Student: The target is an Asn/Gln amidotransferase domain-containing protein from the ANME-1 cluster archaeon GoMg4, possibly just one domain of it: MLLSASTRLHPQAIATVITENEAAVEDYQAGKKEALNFLGGQVMKHTRGRAEPKVVRTMLEERMRK

The starting design is an antibody Fv: VH: EVQLVESGPALVKPTQTLTLTCSFSGFSLSTSNIEMSWIRQPPGKALEWLALIEITALGDYITYSSSLKTRLTISKDTSKSQVVLTMTNMDPVDTATYYCARLLDDVVKNKLGFDLWGRGTLVTVSS VL: QPVLTQPPSASGTPGQRVTISCSGSSSKIGLKGVSWYQQVPGTAPKLLIYGNNKRPSGVPDRFSGSKSATSASLAISGLQSEDEADYYCAAGDKKRPTELVFGGGTKLTVL

The two are predicted to dock like this:
């Protein structure tokens, strides 16, 4: 089992984007699926393009699930 | 050299639909996150933000001015390096210079601004 | 709709320092700061300041910006006749920071 802080997952960037963009998170949770595109774009910018888009999408979906 | 150029009709009749195109060069929609807005200014009046398209590796995200959202559509054409605004049911009060602008979103420094503007295109709505 | 309030006009003489205010609530001035634009009549706006106090390349250092919790200020030192223009602030709201709103604008006259 790998350490929870695996750099390929970028958990700090995910947390920061979620905290800084409350309205987009609320939109996603209310069913506006394209809000995920915005949030993912913010994560890609935070990681300077190093994160993988499909991984970012999956992590955001997991993080915003209720 | 990075440029934005607006194009569209100079004159539109009331009730018609306005279509404006922002053509850009020196950067590509397909290779980076890009944020583009339409902003208008009636003669002698203040700037008014209309719409934003955020083009990302995960897909697009579009937002509109809440007061105009039922009349606005923004889209992109990646192959032509264009962003398009459509505004329905034009009225003489919509007479304005229409600008496209690029939003610089520096997420690392947490700072925003429209760093690149087109020259603007005047649209007159008159019978 | 969020409102950013600017004085409708300001004036100064060459060499003076002039300030232009931009006020809104702390919930109206977003986390990504305030930007300022200069518009010479008949031309497109030009970015002067972003992120409250940063100048893009090519903007003279006599233009400066600052921010408090509910307001921002643009200062122009060593006022010159070519500074006669309209000035706009812009900010996003706290929840939607990339959806910028403009202030009403300030017409600066150089006497």
């Amino acid at each position: 089992m790998l350490l929870s802080a695996s750099t390929r997952l970028h958990p700090q960037a995910i947390a920061t984007v979620i905290t800084e963009n409350e309205a987009a998170v609320e939109d996603y949770q209310a069913g506006k699926k394209e809000a995920l595109n915005f949030l993912g774009g913010q994560v890609m910018k935070h990681t300077r393009g190093r994160a993988e888009p499909k991984v970012v999408r999956t992590m955001l979906e997991e993080r915003m699930r209720k | 050299e990075v440029q934005l150029v607006e194009s569209g009709p100079a004159l539109v009749k009331p009730t018609q639909t306005l279509t404006l195109t922002c053509s850009f060069s020196g950067f590509s929609l397909s290779t980076s996150n890009i944020e583009m807005s339409w902003i208008r200014q009636p003669p002698g009046k203040a700037l008014e933000w209309l719409a934003l398209i955020e083009i990302t590796a995960l897909g697009d995200y579009i937002t509109y001015s809440s007061s105009l959202k039922t009349r606005l559509t923004i889209s992109k054409d990646t192959s032509k390096s264009q962003v398009v605004l459509t505004m329905t049911n034009m009225d003489p009060v919509d007479t304005a210079t229409y600008y496209c602008a690029r939003l610089l979103d520096d997420v690392v420094k947490n700072k925003l601004g429209f760093d690149l503007w087109g020259r603007g295109t005047l649209v007159t709505v008159s019978s | 709709q969020p409102v950013l309030t600017q004085p409708p006009s300001a004036s100064g003489t060459p060499g003076q320092r002039v300030t232009i205010s931009c006020s809104g609530s702390s919930s109206k001035i977003g986390l990504k700061g305030v930007s300022w634009y200069q518009q010479v009549p008949g031309t497109a706006p030009k970015l002067l300041i972003y992120g409250n106090n940063k100048r893009p390349s090519g903007v003279p250092d006599r233009f400066s910006g600052s921010k408090s919790a509910t307001s921002a200020s643009l200062a122009i030192s060593g006022l010159q006749s070519e500074d006669e223009a309209d000035y706009y602030c812009a900010a996003g709201d706290k929840k939607r920071p990339t959806e910028l709103v403009f202030g009403g604008g300030t017409k600066l006259t150089v006497l």

How does it sit?

Tutor: It lies mainly against helices. H: and L: mark its heavy and light chains, each numbered sequentially, and unprefixed residues are the target's. CDR-H2 covers the surface around F38, G40 and P53, CDR-H1 and CDR-H3 converge on K45, and CDR-L3 reaches the acidic E26 and D27. All structures and binding effects here are computed, not measured.

Student: What happens with H:G59D and H:V107F?

Tutor: H:G59 grazes N37, and H:V107 rests on K45 and H46. The design scores below the start, which remains the best design so far. It has no reliable pose, so any reason is an inference: the loop may need glycine's flexibility, or phenylalanine may crowd the helix.

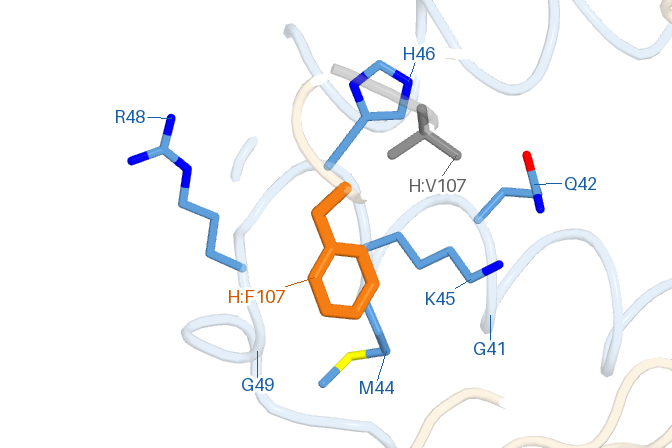
H:V107F near K45 and H46, overlaid on the earlier pose, with the old side chain gray, the new one orange and target residues blue. The close-ups each come from a single predicted structure, whose polar contacts are dashed; some don't hold up in repeat predictions, and the text doesn't count them.

Student: And H:L58M, H:Y61K and L:K95T?

Tutor: H:L58 packs against G40, P53 and R57, its backbone hydrogen-bonding to R57. H:Y61 lies on E34, A35 and F38, and L:K95 forms a salt bridge with E26. This is a poorer predicted binder than the start. Its placement is uncertain, but giving up both an aromatic ring and a charge pair could be costly.

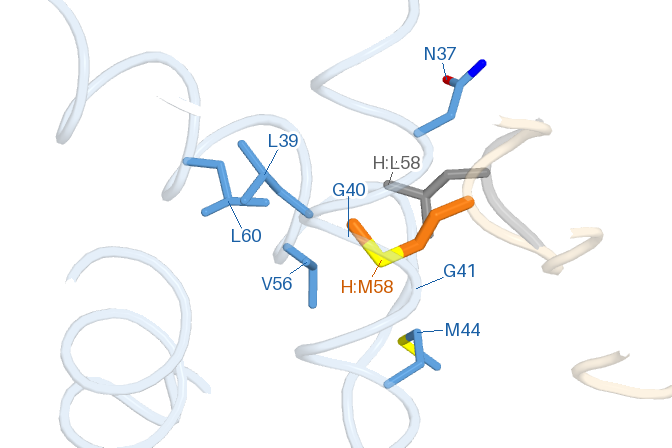
H:L58M near G40, M44 and V56, overlaid on the earlier pose.

Student: What about H:L58I, H:G59S and L:P97S?

Tutor: Besides the leucine's packing and the glycine's brush with N37, this involves L:P97, which just reaches E20 and N21. The design ranks lower, with no dependable model of its contacts. Glycine and proline both influence backbone shape, so the loops may be disturbed.

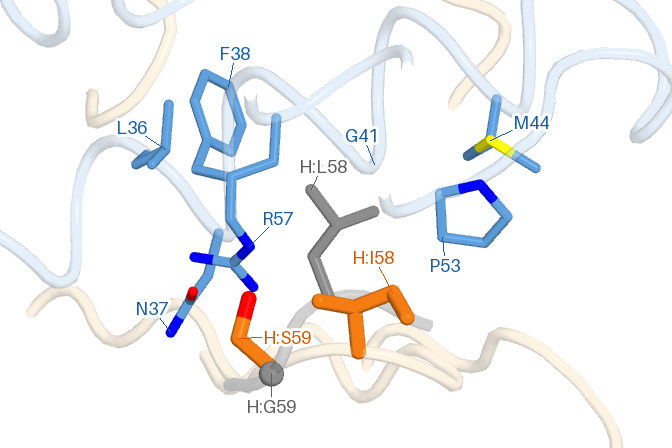
H:L58I and H:G59S near N37, P53 and R57, overlaid on the earlier pose.

Student: How do H:E35L, H:G59D and H:V107R fare?

Tutor: H:E35 forms a salt bridge with K45, H:V107 leans on K45 and H46, and H:G59 skims N37. The result is a predicted loss against the start. The pose is unresolved, though removing an acid and adding a base beside a target lysine seems electrostatically unfavorable.

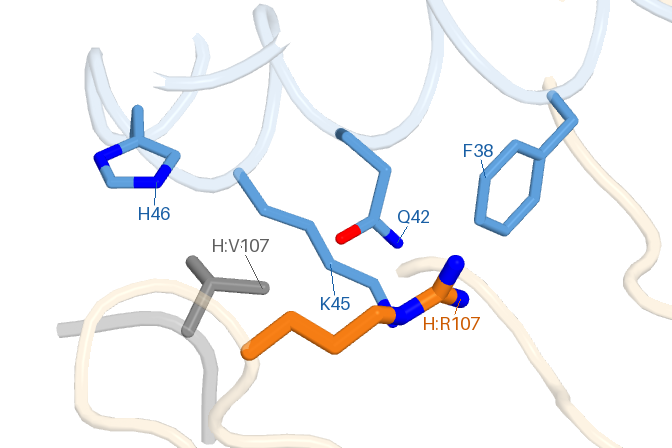
H:V107R near Q42, K45 and H46, overlaid on the earlier pose.

Student: What of H:L58W with H:Y61S?

Tutor: The leucine covers G40, P53 and R57, and the tyrosine covers E34, A35 and F38. The pair is inferior by the score and yields no trustworthy complex. Serine cannot cover what a ring does, and tryptophan may be too bulky.

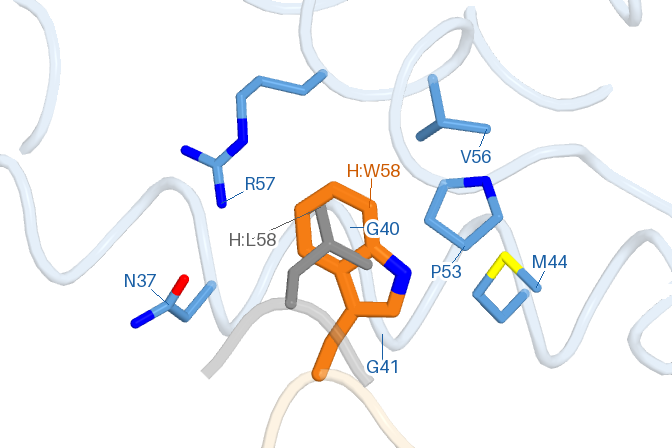
H:L58W near G40, M44, P53 and R57.

Student: Suppose H:N33Y, H:A57Y and L:K95Y go in together?

Tutor: H:N33 hydrogen-bonds to the G41 backbone and touches K45, H:A57 grazes P53, and L:K95 pairs with E26. The design scores below the start. Its contacts cannot be assigned, but the tyrosines may crowd the interface while removing polar partners.

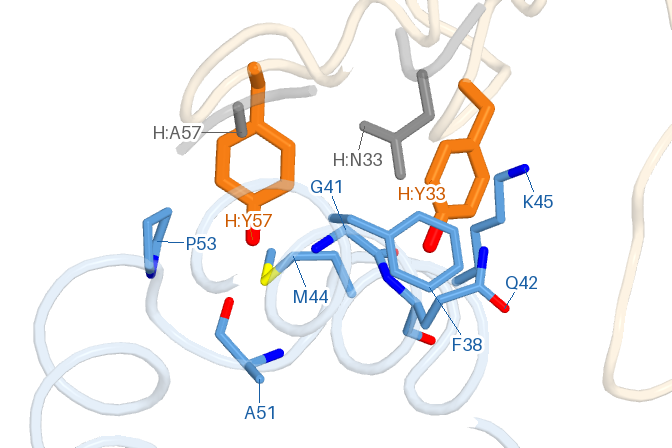
H:N33Y and H:A57Y near G41, K45 and P53, overlaid on the earlier pose.

Student: And H:T56Y, H:L58N and L:R96V?

Tutor: H:T56 sits on G41, H:L58 on G40, P53 and R57, and L:R96 on A23 while bridging to D27. This ranks lower, and its docking is unclear. A glycine lets the binder come close to the helix, perhaps too close for tyrosine, and valine cannot pair with an acid.

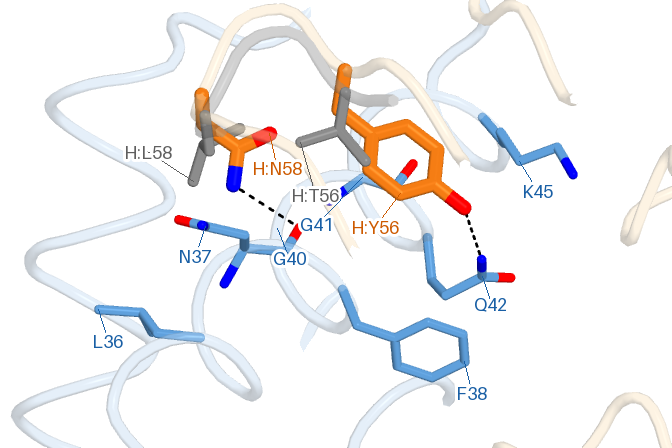
H:L58N and H:T56Y near N37, G40 and G41.

Student: What comes of H:L58M, L:R96D and L:P97F?

Tutor: These replace the leucine on P53, the arginine paired with D27 and the proline skimming E20 and N21. The outcome is a predicted loss, so the start remains the reference. No pose is convincing, but aspartate would plausibly be repelled by D27.

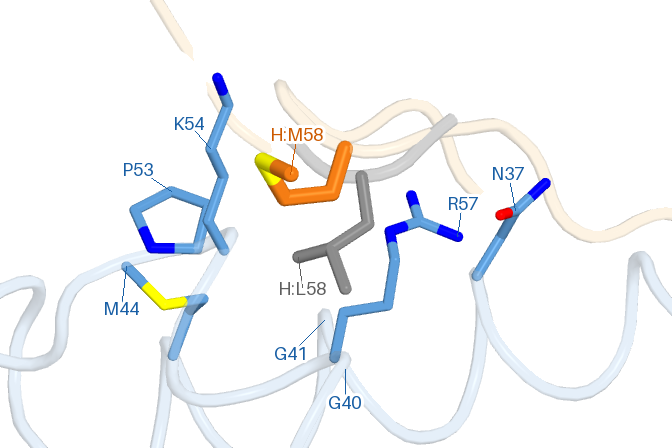
H:L58M near G40, P53 and R57, overlaid on the earlier pose.

Student: How about H:G59F, H:Y61F and L:R96K?

Tutor: The glycine edges N37, the tyrosine lies over E34, A35 and F38, and the arginine meets A23 and D27. The design is a poorer predicted binder, with no settled pose. The ring and the positive charge survive, which casts suspicion on losing glycine, though even conservative replacements can matter.

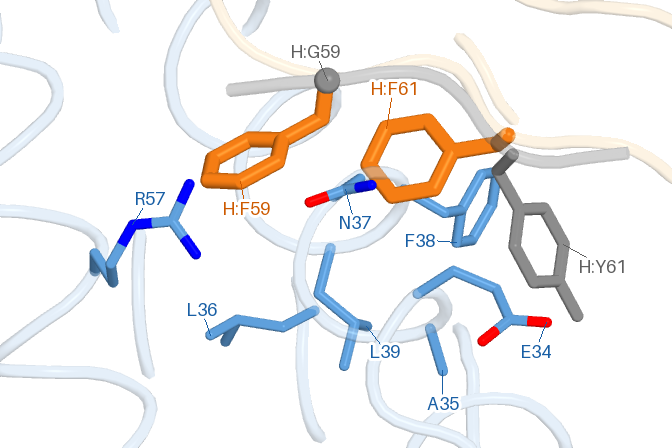
H:Y61F and H:G59F near E34, N37 and F38, overlaid on the earlier pose.

Student: And H:L58M, H:V107S and L:P97K?

Tutor: H:L58 contacts G40, P53 and R57, H:V107 contacts K45 and H46, and L:P97 hardly reaches E20 and N21. By the score, this is inferior to the start. The interface is undefined, although serine would offer less nonpolar surface than valine.

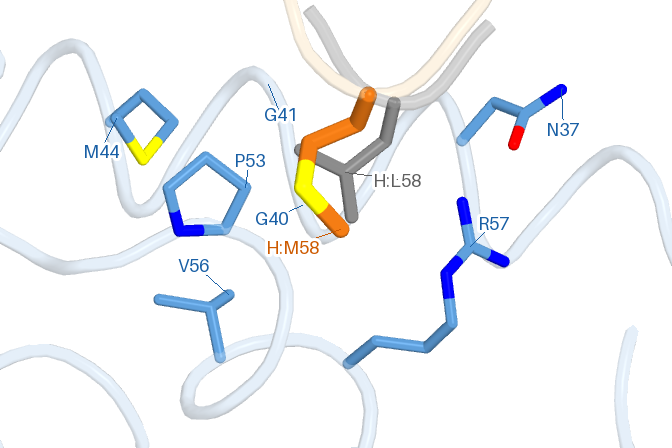
H:L58M near G40, M44, P53 and R57.

Student: What do H:L58R, L:R96K and L:P97I do?

Tutor: The leucine rests against P53 and R57, the arginine bridges to D27, and the proline brushes E20 and N21. This combination scores below the start. Without a firm pose, I can only suggest that an arginine at H:58 repels the target's R57.

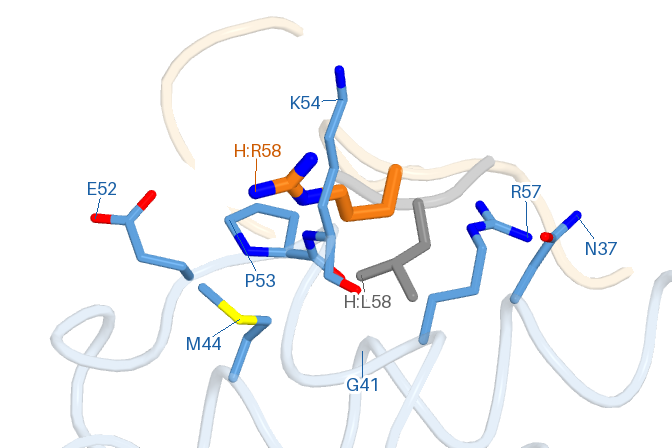
H:L58R near P53, K54 and R57, overlaid on the earlier pose.

Student: What about H:L58Q and H:D60N?

Tutor: H:L58 packs on G40, P53 and R57, while the H:D60 backbone hydrogen-bonds to N37. The design ranks lower and cannot be placed with confidence. Asparagine could keep a backbone bond, so polar glutamine on a largely nonpolar patch is a likelier cause, though the lost charge may contribute.

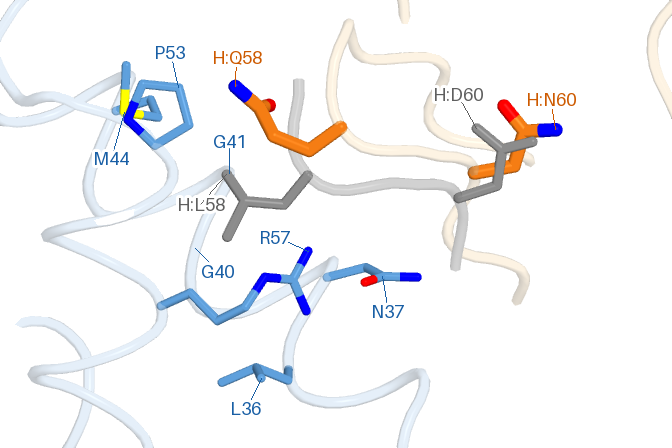
H:L58Q and H:D60N near N37, P53 and R57, overlaid on the earlier pose.

Student: And H:D105A with H:V107G?

Tutor: H:D105 hydrogen-bonds to Q42 and forms a salt bridge with K45, and H:V107 packs on K45 and H46. It is a predicted loss relative to the start. The geometry is uncertain, but neither small residue could supply those side-chain interactions.

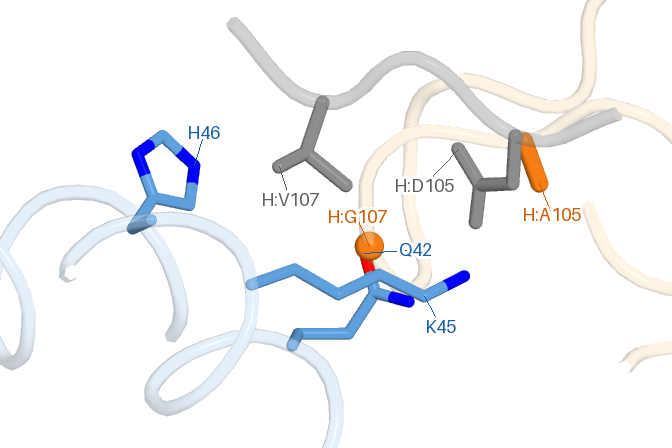
H:V107G and H:D105A near Q42, K45 and H46, overlaid on the earlier pose.

Student: How do H:Y61N and L:T98G fare?

Tutor: Both original residues touch F38, and the tyrosine also reaches E34 and A35. The design is inferior by the score, leaving the start as the best design so far. No clear pose emerges, but shrinking both side chains probably uncovers the F38 ring.

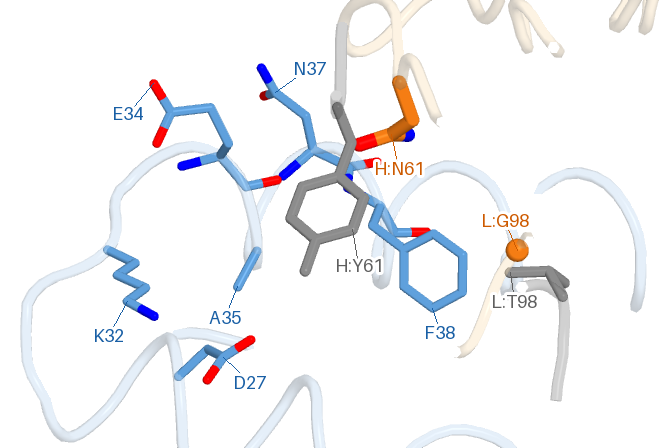
H:Y61N and L:T98G near E34, A35 and F38.

Student: What about H:T56N and H:V108A?

Tutor: H:T56 sits on G41, and H:V108 grazes R48. This design scores far above the start, and both replacements are carried forward. H:N56 stays on G41 and adds a hydrogen bond to the N37 backbone, while H:A108 has no steady contact. A compact amide plausibly suits this close approach to the helix, though the pair's effects cannot be separated.

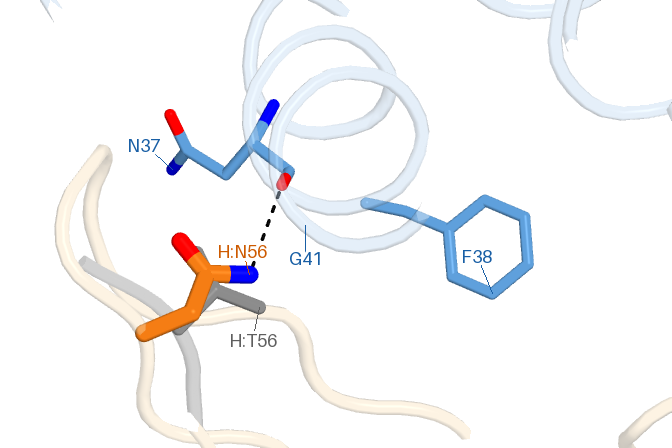
H:T56N near N37, F38 and G41.

Student: And H:E54S, H:L58F and H:K111E?

Tutor: H:E54 lightly touches F38, G41 and K45, H:L58 still packs on G40, P53 and R57, and H:K111 has no lasting contact. This is a far better predicted binder than the best design so far, and replaces it.

H:S54 packs on F38, and H:E111 remains without a steady partner. H:F58 no longer makes the backbone bond to R57, but spreads across N37, G40, M44, P53, V56 and R57. Nearby, H:Y61 gains a hydrogen bond to D27 and packing on K32, to which the H:I62 backbone also bonds. H:A57 loses P53, H:D105 loses its packing on K45, and L:K32 loses a bond to Q42. A flat ring may fill this patch better than leucine, but the gain belongs to the whole set.

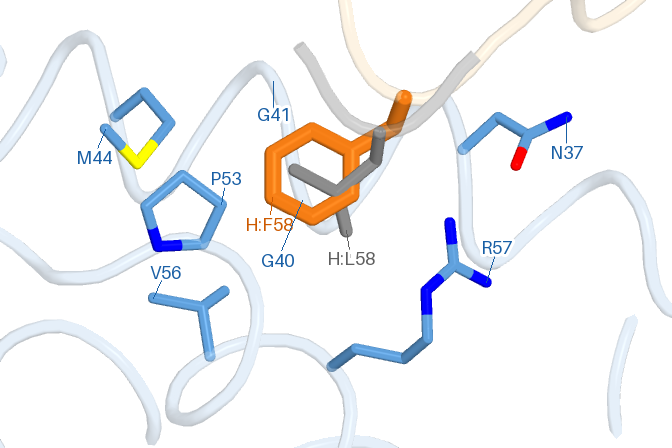
H:L58F near G40, M44, P53, V56 and R57.

Student: What happens with H:E35D, H:V107P and H:F114Y?

Tutor: In the current complex, H:E35 only brushes F38, and neither H:V107 nor H:F114 holds a steady contact. The design ranks higher and becomes the best design so far.

H:D35 forms a salt bridge with K45, H:P107 packs on K45 and H46, and H:Y114 makes no lasting contact. L:K32 gains packing and a salt bridge with E20, and L:K95 gains packing on A23, while H:N33 lets go of G41 and K45. The shorter acid may be better aligned with the lysine, and proline may steady the loop, but neither is tested alone.

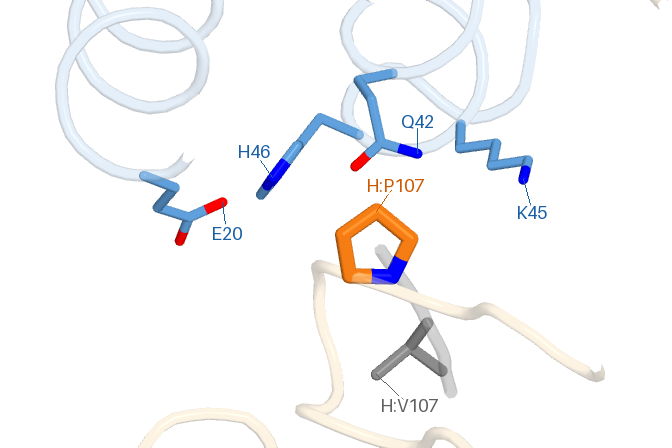
H:V107P near Q42, K45 and H46.

Student: And H:F58S, H:G59L and L:K94L?

Tutor: H:F58 spans the patch around M44, P53 and V56, H:G59 skims N37, and L:K94 pairs with E22. This is a large predicted loss against the best design so far, and it is discarded. There is no credible pose, but losing the broad ring, the flexible glycine and a salt bridge could each hurt.

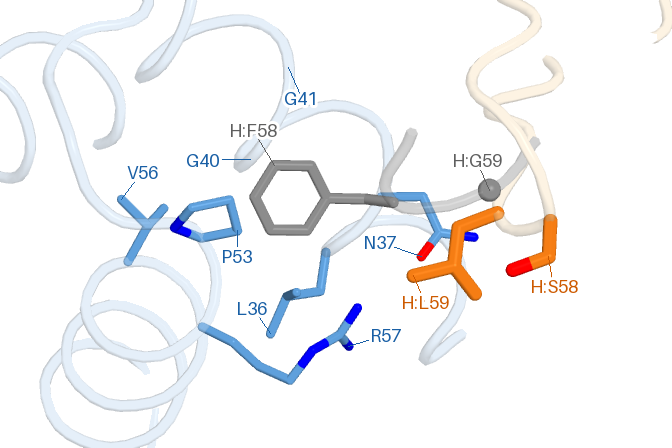
H:F58S and H:G59L near N37, P53, V56 and R57, overlaid on the earlier pose.

Student: Which design is best overall?

Tutor: The one combining H:E35D, H:E54S, H:T56N, H:L58F, H:V107P, H:V108A, H:K111E and H:F114Y. It ranks far higher than the start, and its interface is predicted with confidence: VH: EVQLVESGPALVKPTQTLTLTCSFSGFSLSTSNIDMSWIRQPPGKALEWLALISINAFGDYITYSSSLKTRLTISKDTSKSQVVLTMTNMDPVDTATYYCARLLDDPAKNELGYDLWGRGTLVTVSS VL: QPVLTQPPSASGTPGQRVTISCSGSSSKIGLKGVSWYQQVPGTAPKLLIYGNNKRPSGVPDRFSGSKSATSASLAISGLQSEDEADYYCAAGDKKRPTELVFGGGTKLTVL

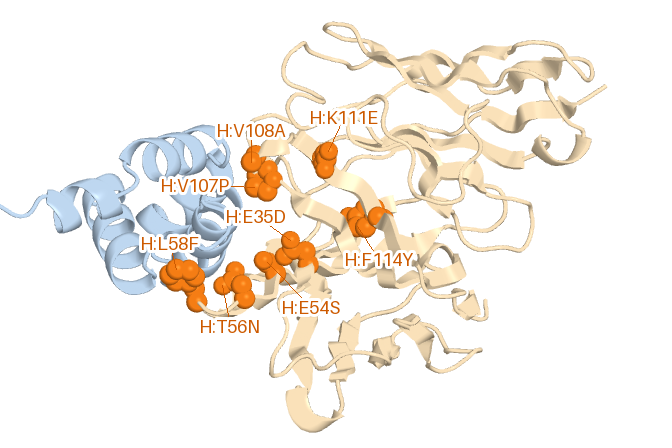
The whole final complex, with the target pale blue, the binder pale orange and side chains that differ from the start as orange spheres.

Student: So what does this target want from a binder?

Tutor: The predictions favor phenylalanine at H:58 over the G40, M44, P53 and V56 patch, and a compact amide at H:56 bonding to the N37 backbone. They favor covering F38 with H:Y61, H:S54 and L:T98, and resting H:P107 and H:A108 against H46.

Charges are best complemented: acids at H:35 and H:105 for K45 and at H:106 for R48, and lysines at L:32, L:94 and L:95 for E20, E22 and E26. H:K109 still sits near the like-charged R48, a possible weakness.

The predictions argue against polar or charged side chains at H:58, replacing H:G59 or H:Y61, and removing the acids around K45. Since replacements always come in groups, each of these preferences is an inference.